Substitutions in an antibody Fv against the Rho-binding antiterminator

The target is the Rho-binding antiterminator of Serratia proteamaculans: MNRYQPINCDLHDFLEIACLYGYRLDVELVNGQRFQATALTIQTLANEGEFIYFDNQQVCRLDHLSAITPKERDALFGRIALTE

The starting Fv, numbered sequentially along each chain: VH: DVQLQESGPSLVKPSQTLSLTCSVTGDSISRRNWSWIRKFPGNRLEYMGYVLKNGIPFYNPSLKSRISITRDTSKNQYYLDLNSVTTEDTATYYCANLPLEYWGQGTLVTVSA VL: DIVLTQSPATLSVTPGNSVSLSCRASQSVRSRLHWYQQKSHESPRLLIKYASILASGIPSRFRGRGRGTRFRLSINSVETEDFGMYFCQQVSLRSQTFGGGTKLEIK

Backbone model:
């Protein structure tokens, strides 16, 4: 998992929705870790990949995300699997 | 449930700064992202920018050197400042949340000598 | 920059008939396209989110479809309260633009 593997564009759109709407997410990582945090923004770092930034100071490369679940009752989507 | 109300001057002279306030009730502004939009004569809409939950703004590049969006969480208000206005900035200004589900009623600002 | 082109500029319809409004994007926005209605002296009202999701409180006679660069808003059996301006919008973290609008007016 050293080399960044771009994720599907439709899945990328769900992450952008979470940032734009400021969703608090239940985040599952491919390494089995889980946490809850609010999505802030996504940035591309040259030669490193794409990263999502959370309000708890977590920064995750997008291909290390296993699933996200918005906690808001009126969210546009439920649990989204990113690597299945 | 969430309500937004724009306030500020209806007339501004060229070269001055246009300053507007959006007052929010029914939710804390620290819990959402918030936007400014304007509608020109002739029904053209322009997205001006937004401010994130943590206070970091994003601006439309066409306005970047002139625009500032700030907030005061203790007053539950956020603000638009647009510097160095011209008559081309005459428009109805709206505040709204992101994803633009809740809008203020809009305020017409005329820029005229 | 993503340009949204709405057509027609004006659409005249007799109440009870159905209409379809067009929005074309200069490059793919996948499903990141919203539709708004704005009546005279009112604020815009969100109708459709992400191409096809009906917003809360919007009647089911409104339907959105499309993906990529071509999108349509359909109004089945137009009612008198439906007349006004309709706008499409594309949205991303780095870009938000509106179309030029379509005026829906009584024939």
């Amino acid at each position: 998992m050293n080399r960044y593997q771009p994720i599907n564009c439709d899945l990328h759109d769900f992450l952008e929705i979470a940032c734009l709407y400021g969703y608090r997410l239940d985040v599952e990582l491919v390494n089995g870790q889980r946490f809850q945090a609010t999505a802030l923004t996504i940035q591309t770092l040259a030669n490193e990949g794409e990263f999502i930034y959370f309000d708890n100071q977590q920064v995750c490369r997008l291909d290390h995300l296993s699933a996200i679940t918005p906690k808001e009752r009126d969210a546009l989507f439920g649990r989204i699997a990113l690597t299945e | 449930d969430v309500q937004l109300q724009e306030s500020g001057p209806s007339l501004v002279k060229p070269s001055q700064t246009l300053s507007l306030t959006c007052s929010v009730t029914g939710d804390s502004i620290s819990r959402r992202n918030w936007s400014w939009i304007r509608k020109f004569p002739g029904n053209r809409l322009e997205y001006m920018g937004y401010v994130l939950k943590n206070g970091i703004p994003f601006y439309n590049p066409s306005l970047k050197s002139r625009i500032s969006i700030t907030r005061d969480t203790s007053k539950n208000q956020y603000y638009l400042d647009l510097n160095s206005v011209t008559t081309e900035d005459t428009a109805t200004y709206y505040c709204a949340n992101l994803p633009l589900e809740y809008w203020g009623q809009g305020t017409l600002v005329t820029v005229s000598a | 920059d993503i340009v949204l082109t709405q057509s027609p500029a004006t659409l005249s319809v007799t109440p009870g008939n159905s209409v379809s409004l067009s929005c074309r994007a200069s490059q793919s926005v996948r499903s990141r396209l919203h539709w708004y209605q704005q009546k005279s002296h009112e604020s815009p009202r969100l109708l459709i989110k992400y191409a096809s999701i009906l917003a809360s409180g919007i009647p089911s006679r409104f339907r959105g479809r499309g993906r990529g660069t071509r999108f349509r808003l359909s109004i089945n059996s137009v009612e008198t309260e439906d007349f006004g301006m309709y706008f499409c919008q594309q949205v991303s973290l780095r870009s938000q633009t509106f179309g030029g609008g379509t005026k829906l007016e009584i024939k």

All structures and effects on binding here are computed predictions, not measurements.

What does VL V29I do in CDR-L1? The variant ranks higher and becomes the incumbent. Neither valine nor isoleucine touches the target consistently, so the contacts do not explain the gain.

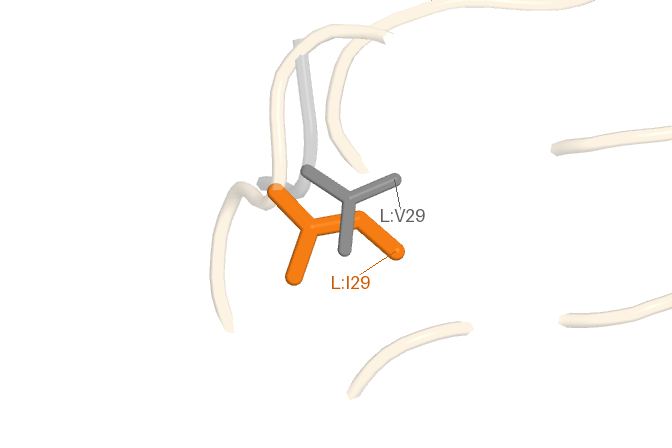
VL V29I, with no target residue near enough to draw; close-ups show old side chains in gray, new ones in orange and target residues in blue. These views use one predicted model apiece and draw its polar contacts as dashes; the text counts only contacts that most of the models share.

How does VH P99A fare in CDR-H3? It ranks about level, and the incumbent stays. Alanine rests against target Tyr21 as proline does. Elsewhere, VH Asn33 loses its hydrogen bond to the target's Leu20 backbone and VH Lys53 lets go of target Gly22, at no evident cost.

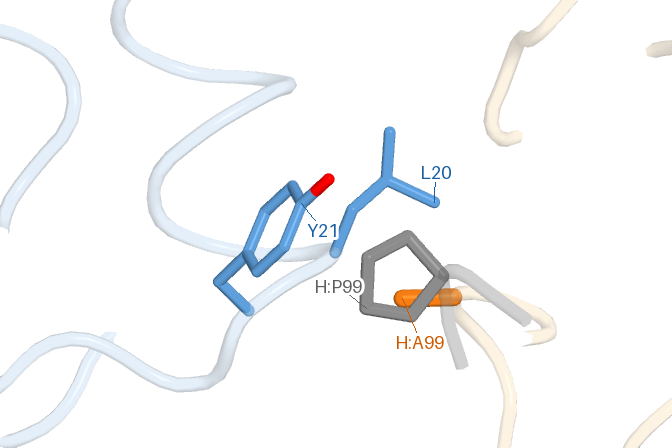
VH P99A with target Leu20 and Tyr21.

What happens with VH N33W in CDR-H1? The predicted loss is large. VH Asn33 hydrogen-bonds to the backbone of Cys19 and Leu20 in a target helix, whereas the tryptophan variant cannot be placed reliably on the target. The indole may be too bulky to approach that backbone.

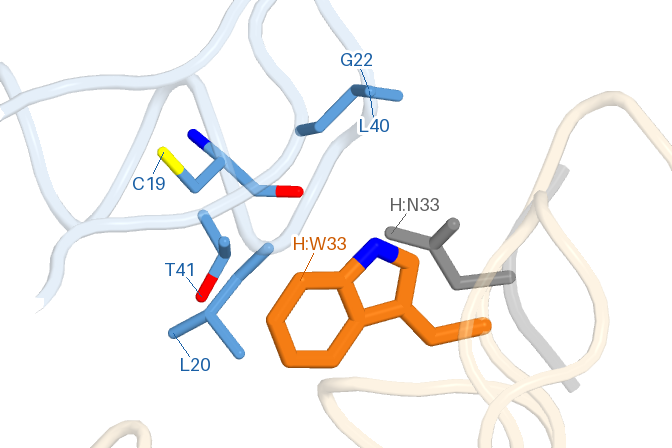
VH N33W with target Cys19, Leu20, Gly22, Leu40 and Thr41.

What about VL R30L in CDR-L1 together with VL L93I in CDR-L3? The pair ranks far lower. In the incumbent, VL Arg30 lies against target Cys9 and forms a salt bridge with Asp13, while VL Leu93 nestles among target Glu16, Cys19, Leu20 and Ile42. The variant's binding position is uncertain, and the lost charge, the shifted branch point or both could be responsible.

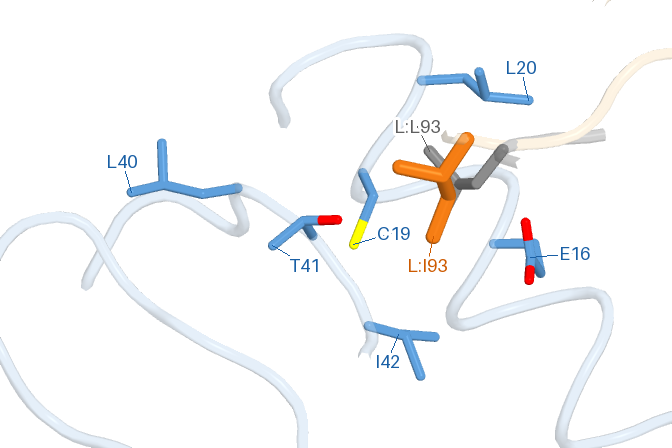
VL L93I with target Glu16, Cys19, Leu20, Leu40, Thr41 and Ile42.

How do VL R32I in CDR-L1 and VL S92R in CDR-L3 combine? This variant is expected to be a much weaker binder, and no dependable complex emerges. Isoleucine cannot reproduce the salt bridge from VL Arg32 to target Asp13. VL Ser92 only grazes target Glu16 and Leu20, and arginine might crowd that spot, but the two effects cannot be separated.

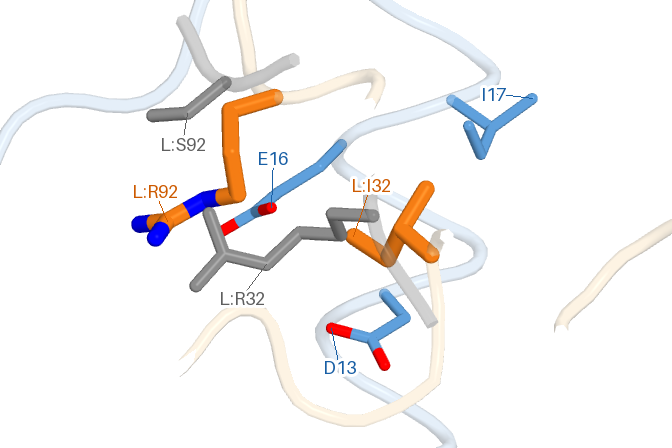
VL R32I and S92R with target Asp13, Glu16 and Ile17.

What does VH N33M do? It too ranks far lower, with its placement on the target unresolved. Methionine is flexible but has no side-chain donor for the backbone of target Cys19 and Leu20. Together with the tryptophan result, this suggests a need for a compact polar group.

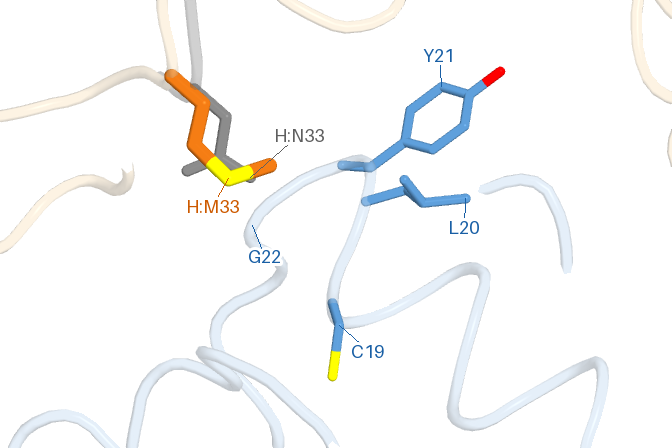
VH N33M with target Cys19, Leu20, Tyr21 and Gly22.

Turning to CDR-H2, what comes of VH L52W? The result is a large predicted loss. VH Leu52 sits against Thr41 on a target strand; tryptophan instead leans on neighbouring Leu40 and hydrogen-bonds to its backbone. The new bond apparently does not make up for leucine's fit against Thr41.

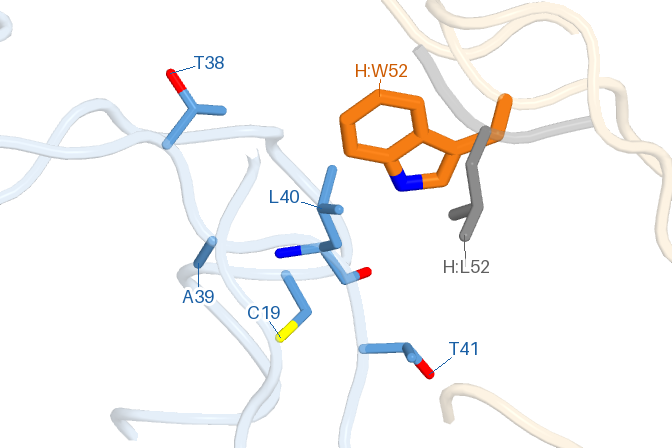
VH L52W with target Cys19, Thr38, Ala39, Leu40 and Thr41.

And VL R32Y with VL I53L in CDR-L2? The variant falls far below the incumbent and has no trustworthy modelled position. VL Ile53 only brushes target Leu76, whereas tyrosine removes the charge that pairs VL Arg32 with target Asp13. The missing salt bridge is the likelier cause, though neither substitution is tested alone.

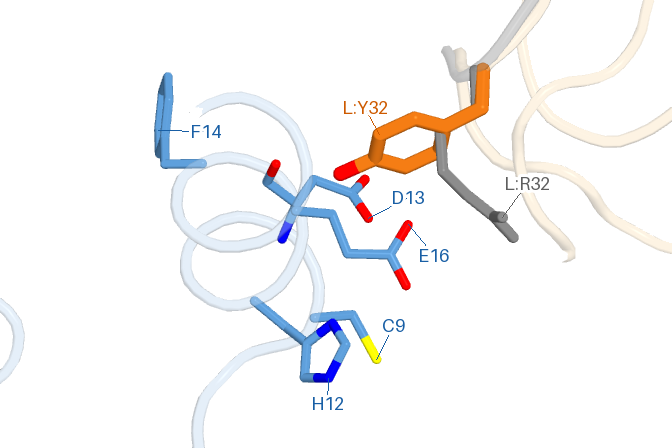
VL R32Y, laid onto the earlier design's pose, with target Cys9, His12, Asp13, Phe14 and Glu16.

What follows from VL R32K with VL V91M in CDR-L3? A predicted gain makes this the incumbent, with both substitutions carried forward. Lysine keeps the salt bridge to target Asp13 and adds another to Glu16, about a helical turn away. Methionine settles against target Leu20, which the shorter valine hardly reaches, and VL Arg94 gains a hydrogen bond to the target's Ile42 backbone. Either substitution, or both, may account for the gain.

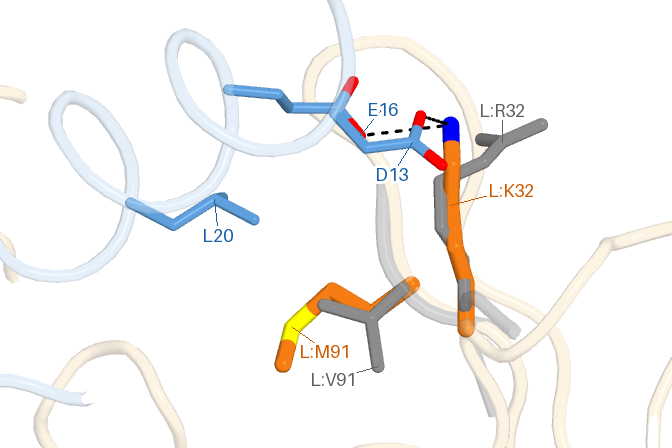
VL R32K and V91M with target Asp13, Glu16 and Leu20.

How does VH L98I compare in CDR-H3? Predicted binding is essentially unchanged, so leucine stays. Both isomers contact target Leu20, suggesting that this hydrophobic contact tolerates either branching pattern.

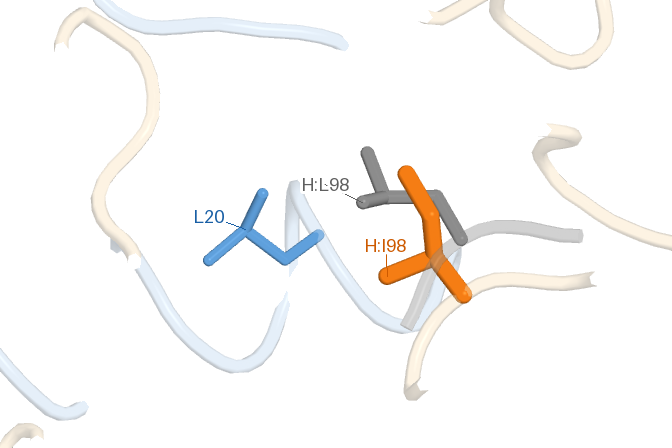
VH L98I with target Leu20.

What is the effect of VH K53G in CDR-H2 plus VL M91W? Together they rank far lower. Glycine gives up the contacts of VH Lys53 with target Gly22 and Thr38, including a hydrogen bond to the Gly22 backbone. Tryptophan reaches target Glu16 and Ile17 as well as methionine's partner, Leu20. VL Ile53 gains contact with target Leu76, but VL Tyr50 loses both Leu76 and Tyr21. Crowding by the indole or a looser CDR-H2 could explain the loss.

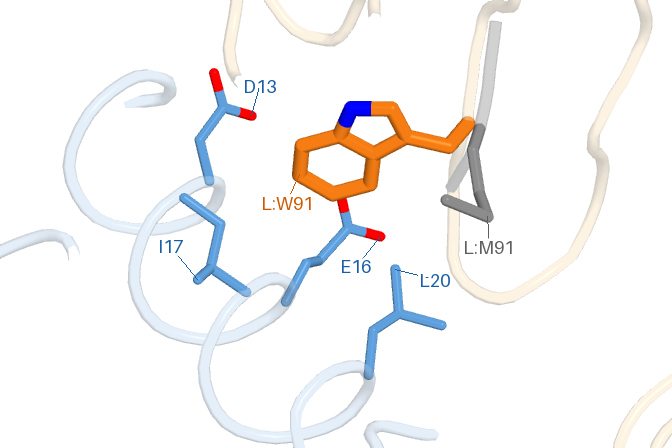
VL M91W with target Asp13, Glu16, Ile17 and Leu20.

Where does VH N33H with VH K53L land? It is expected to be a stronger binder, and both substitutions enter the incumbent. Histidine keeps asparagine's hydrogen bond to the target's Cys19 backbone, drops the one to Leu20 and touches Leu40. Leucine trades lysine's contacts with target Gly22 and Thr38 for Leu40 too. VH Leu52 joins them there, and VH Glu101 meets target Tyr21. The cluster around the nonpolar Leu40 plausibly drives the gain, though neither substitution can claim it alone.

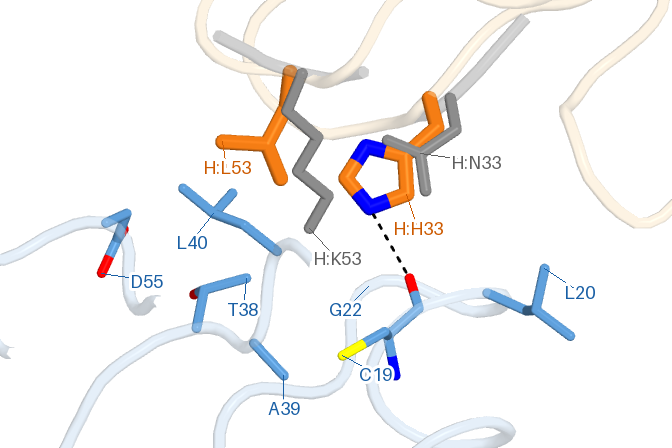
VH N33H and K53L with target Cys19, Leu20, Gly22, Thr38, Ala39, Leu40 and Asp55.

What about VL R30H alongside the framework substitution VL K49L? They bring a large predicted loss. Histidine still touches target Cys9 but offers Asp13 a hydrogen bond in place of arginine's salt bridge. VL position 49 only skims target Tyr21 and Leu76 with either side chain. VH His33 and Leu52 also lose target Leu40, with His33 now touching Leu20. Weaker charge pairing is a possible cause, but it is not isolated.

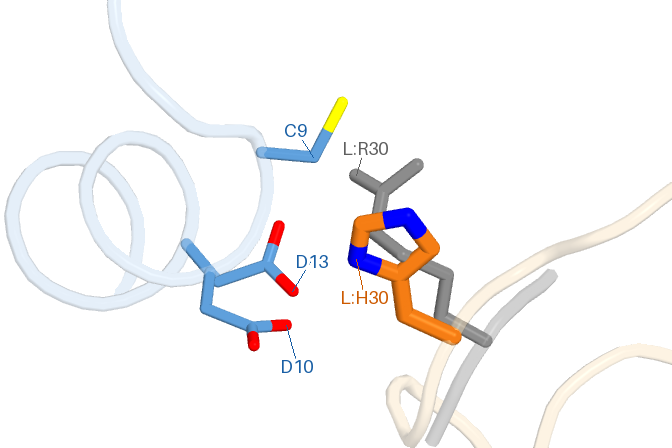
VL R30H with target Cys9, Asp10 and Asp13.

How does VH L52D turn out? It ranks lower. Leucine covers target Leu40 and Thr41, while aspartate makes no lasting contact. VH His33 also exchanges target Leu40 for Leu20, and VH Glu101 leaves target Tyr21. A short, charged side chain seems poorly suited to this largely nonpolar patch.

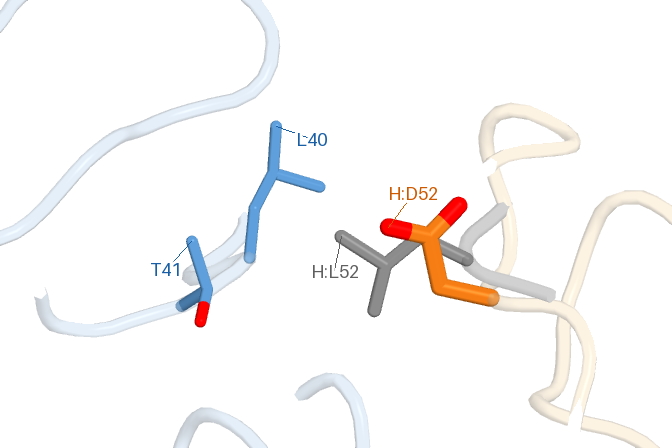
VH L52D with target Leu40 and Thr41.

What does VH N54K do in CDR-H2? The variant is expected to be a weaker binder. Asparagine has only a glancing contact with target Leu40, while lysine lies along Leu40 and Asp55 without forming a salt bridge. These added contacts do not explain the loss.

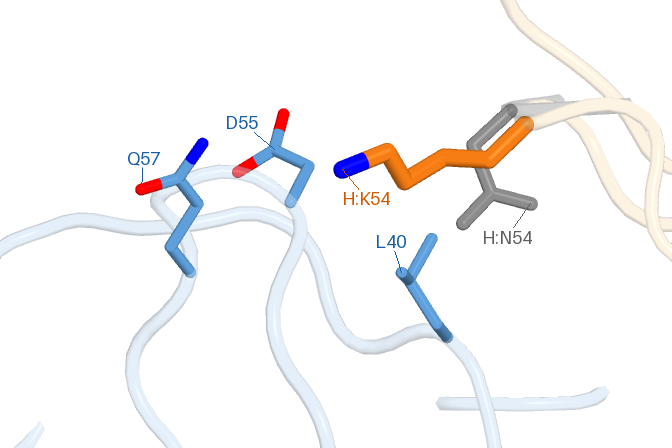
VH N54K with target Leu40, Asp55 and Gln57.

How do VH L52H and VL R30L perform together? They rank far lower, leaving the incumbent in place. Histidine touches target Leu40 and hydrogen-bonds to its backbone but loses Thr41, much as tryptophan does. Leucine at VL position 30 forfeits target Cys9 and the Asp13 salt bridge. VH His33 again moves from target Leu40 to Leu20, and VH Glu101 loses target Tyr21. Both substitutions remove contacts, so both may contribute.

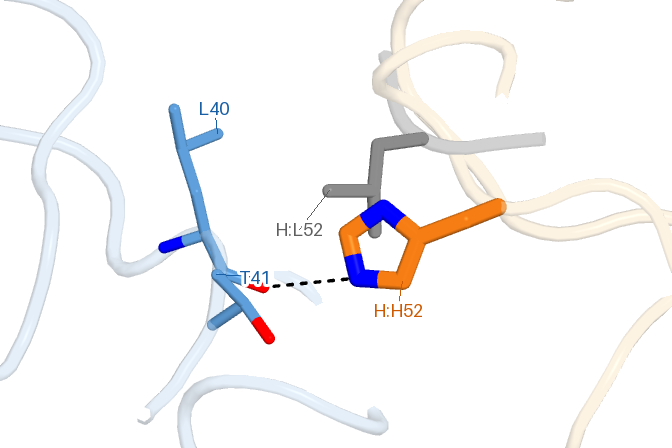
VH L52H with target Leu40 and Thr41.

The best design carries VH N33H and K53L with VL V29I, R32K and V91M. It ranks far higher than the start and has a confidently predicted interface: VH: DVQLQESGPSLVKPSQTLSLTCSVTGDSISRRHWSWIRKFPGNRLEYMGYVLLNGIPFYNPSLKSRISITRDTSKNQYYLDLNSVTTEDTATYYCANLPLEYWGQGTLVTVSA VL: DIVLTQSPATLSVTPGNSVSLSCRASQSIRSKLHWYQQKSHESPRLLIKYASILASGIPSRFRGRGRGTRFRLSINSVETEDFGMYFCQQMSLRSQTFGGGTKLEIK

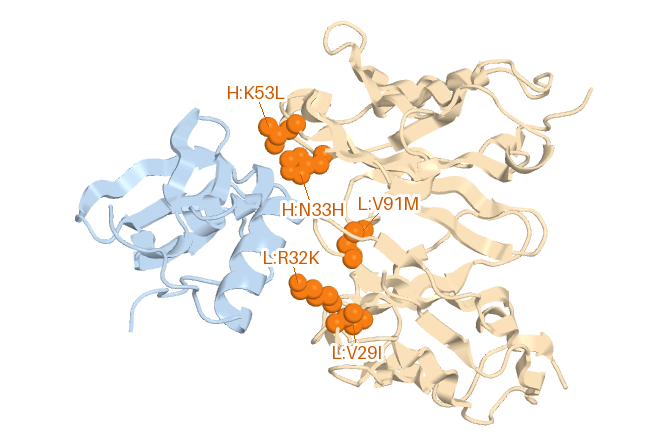
The whole final complex, with the target in pale blue, the binder in pale orange and side chains that differ from the start as orange spheres.

What does this target want from a binder? The predictions favor positive charges facing its acidic helical surface: VL Arg67 at target Asp10, VL Arg30 at Asp13, and VL Lys32 at Asp13 and Glu16. Every variant that replaces the basic residue at VL 30 or 32 with a neutral one ranks far lower, although each carries a second substitution.

They also favor medium-sized hydrophobic side chains around target Leu20, supplied by VL Met91, VL Leu93 and leucine or isoleucine at VH 98. VL Tyr50 covers target Ile17, Tyr21 and Leu76, with VH Pro99 and Glu101 also meeting Tyr21. On the target strand, VH Leu52 and Leu53 cover Leu40, and Leu52 also reaches Thr41. VH 33 appears to need a compact hydrogen-bond donor, such as histidine or asparagine, for the target's Cys19 backbone.

The predictions argue against tryptophan or methionine at VH 33, tryptophan or aspartate at VH 52, and lysine at VH 54. Histidine at VH 52 and tryptophan at VL 91 are suspect, though tried only in pairs. Additional contacts alone do not ensure a predicted gain.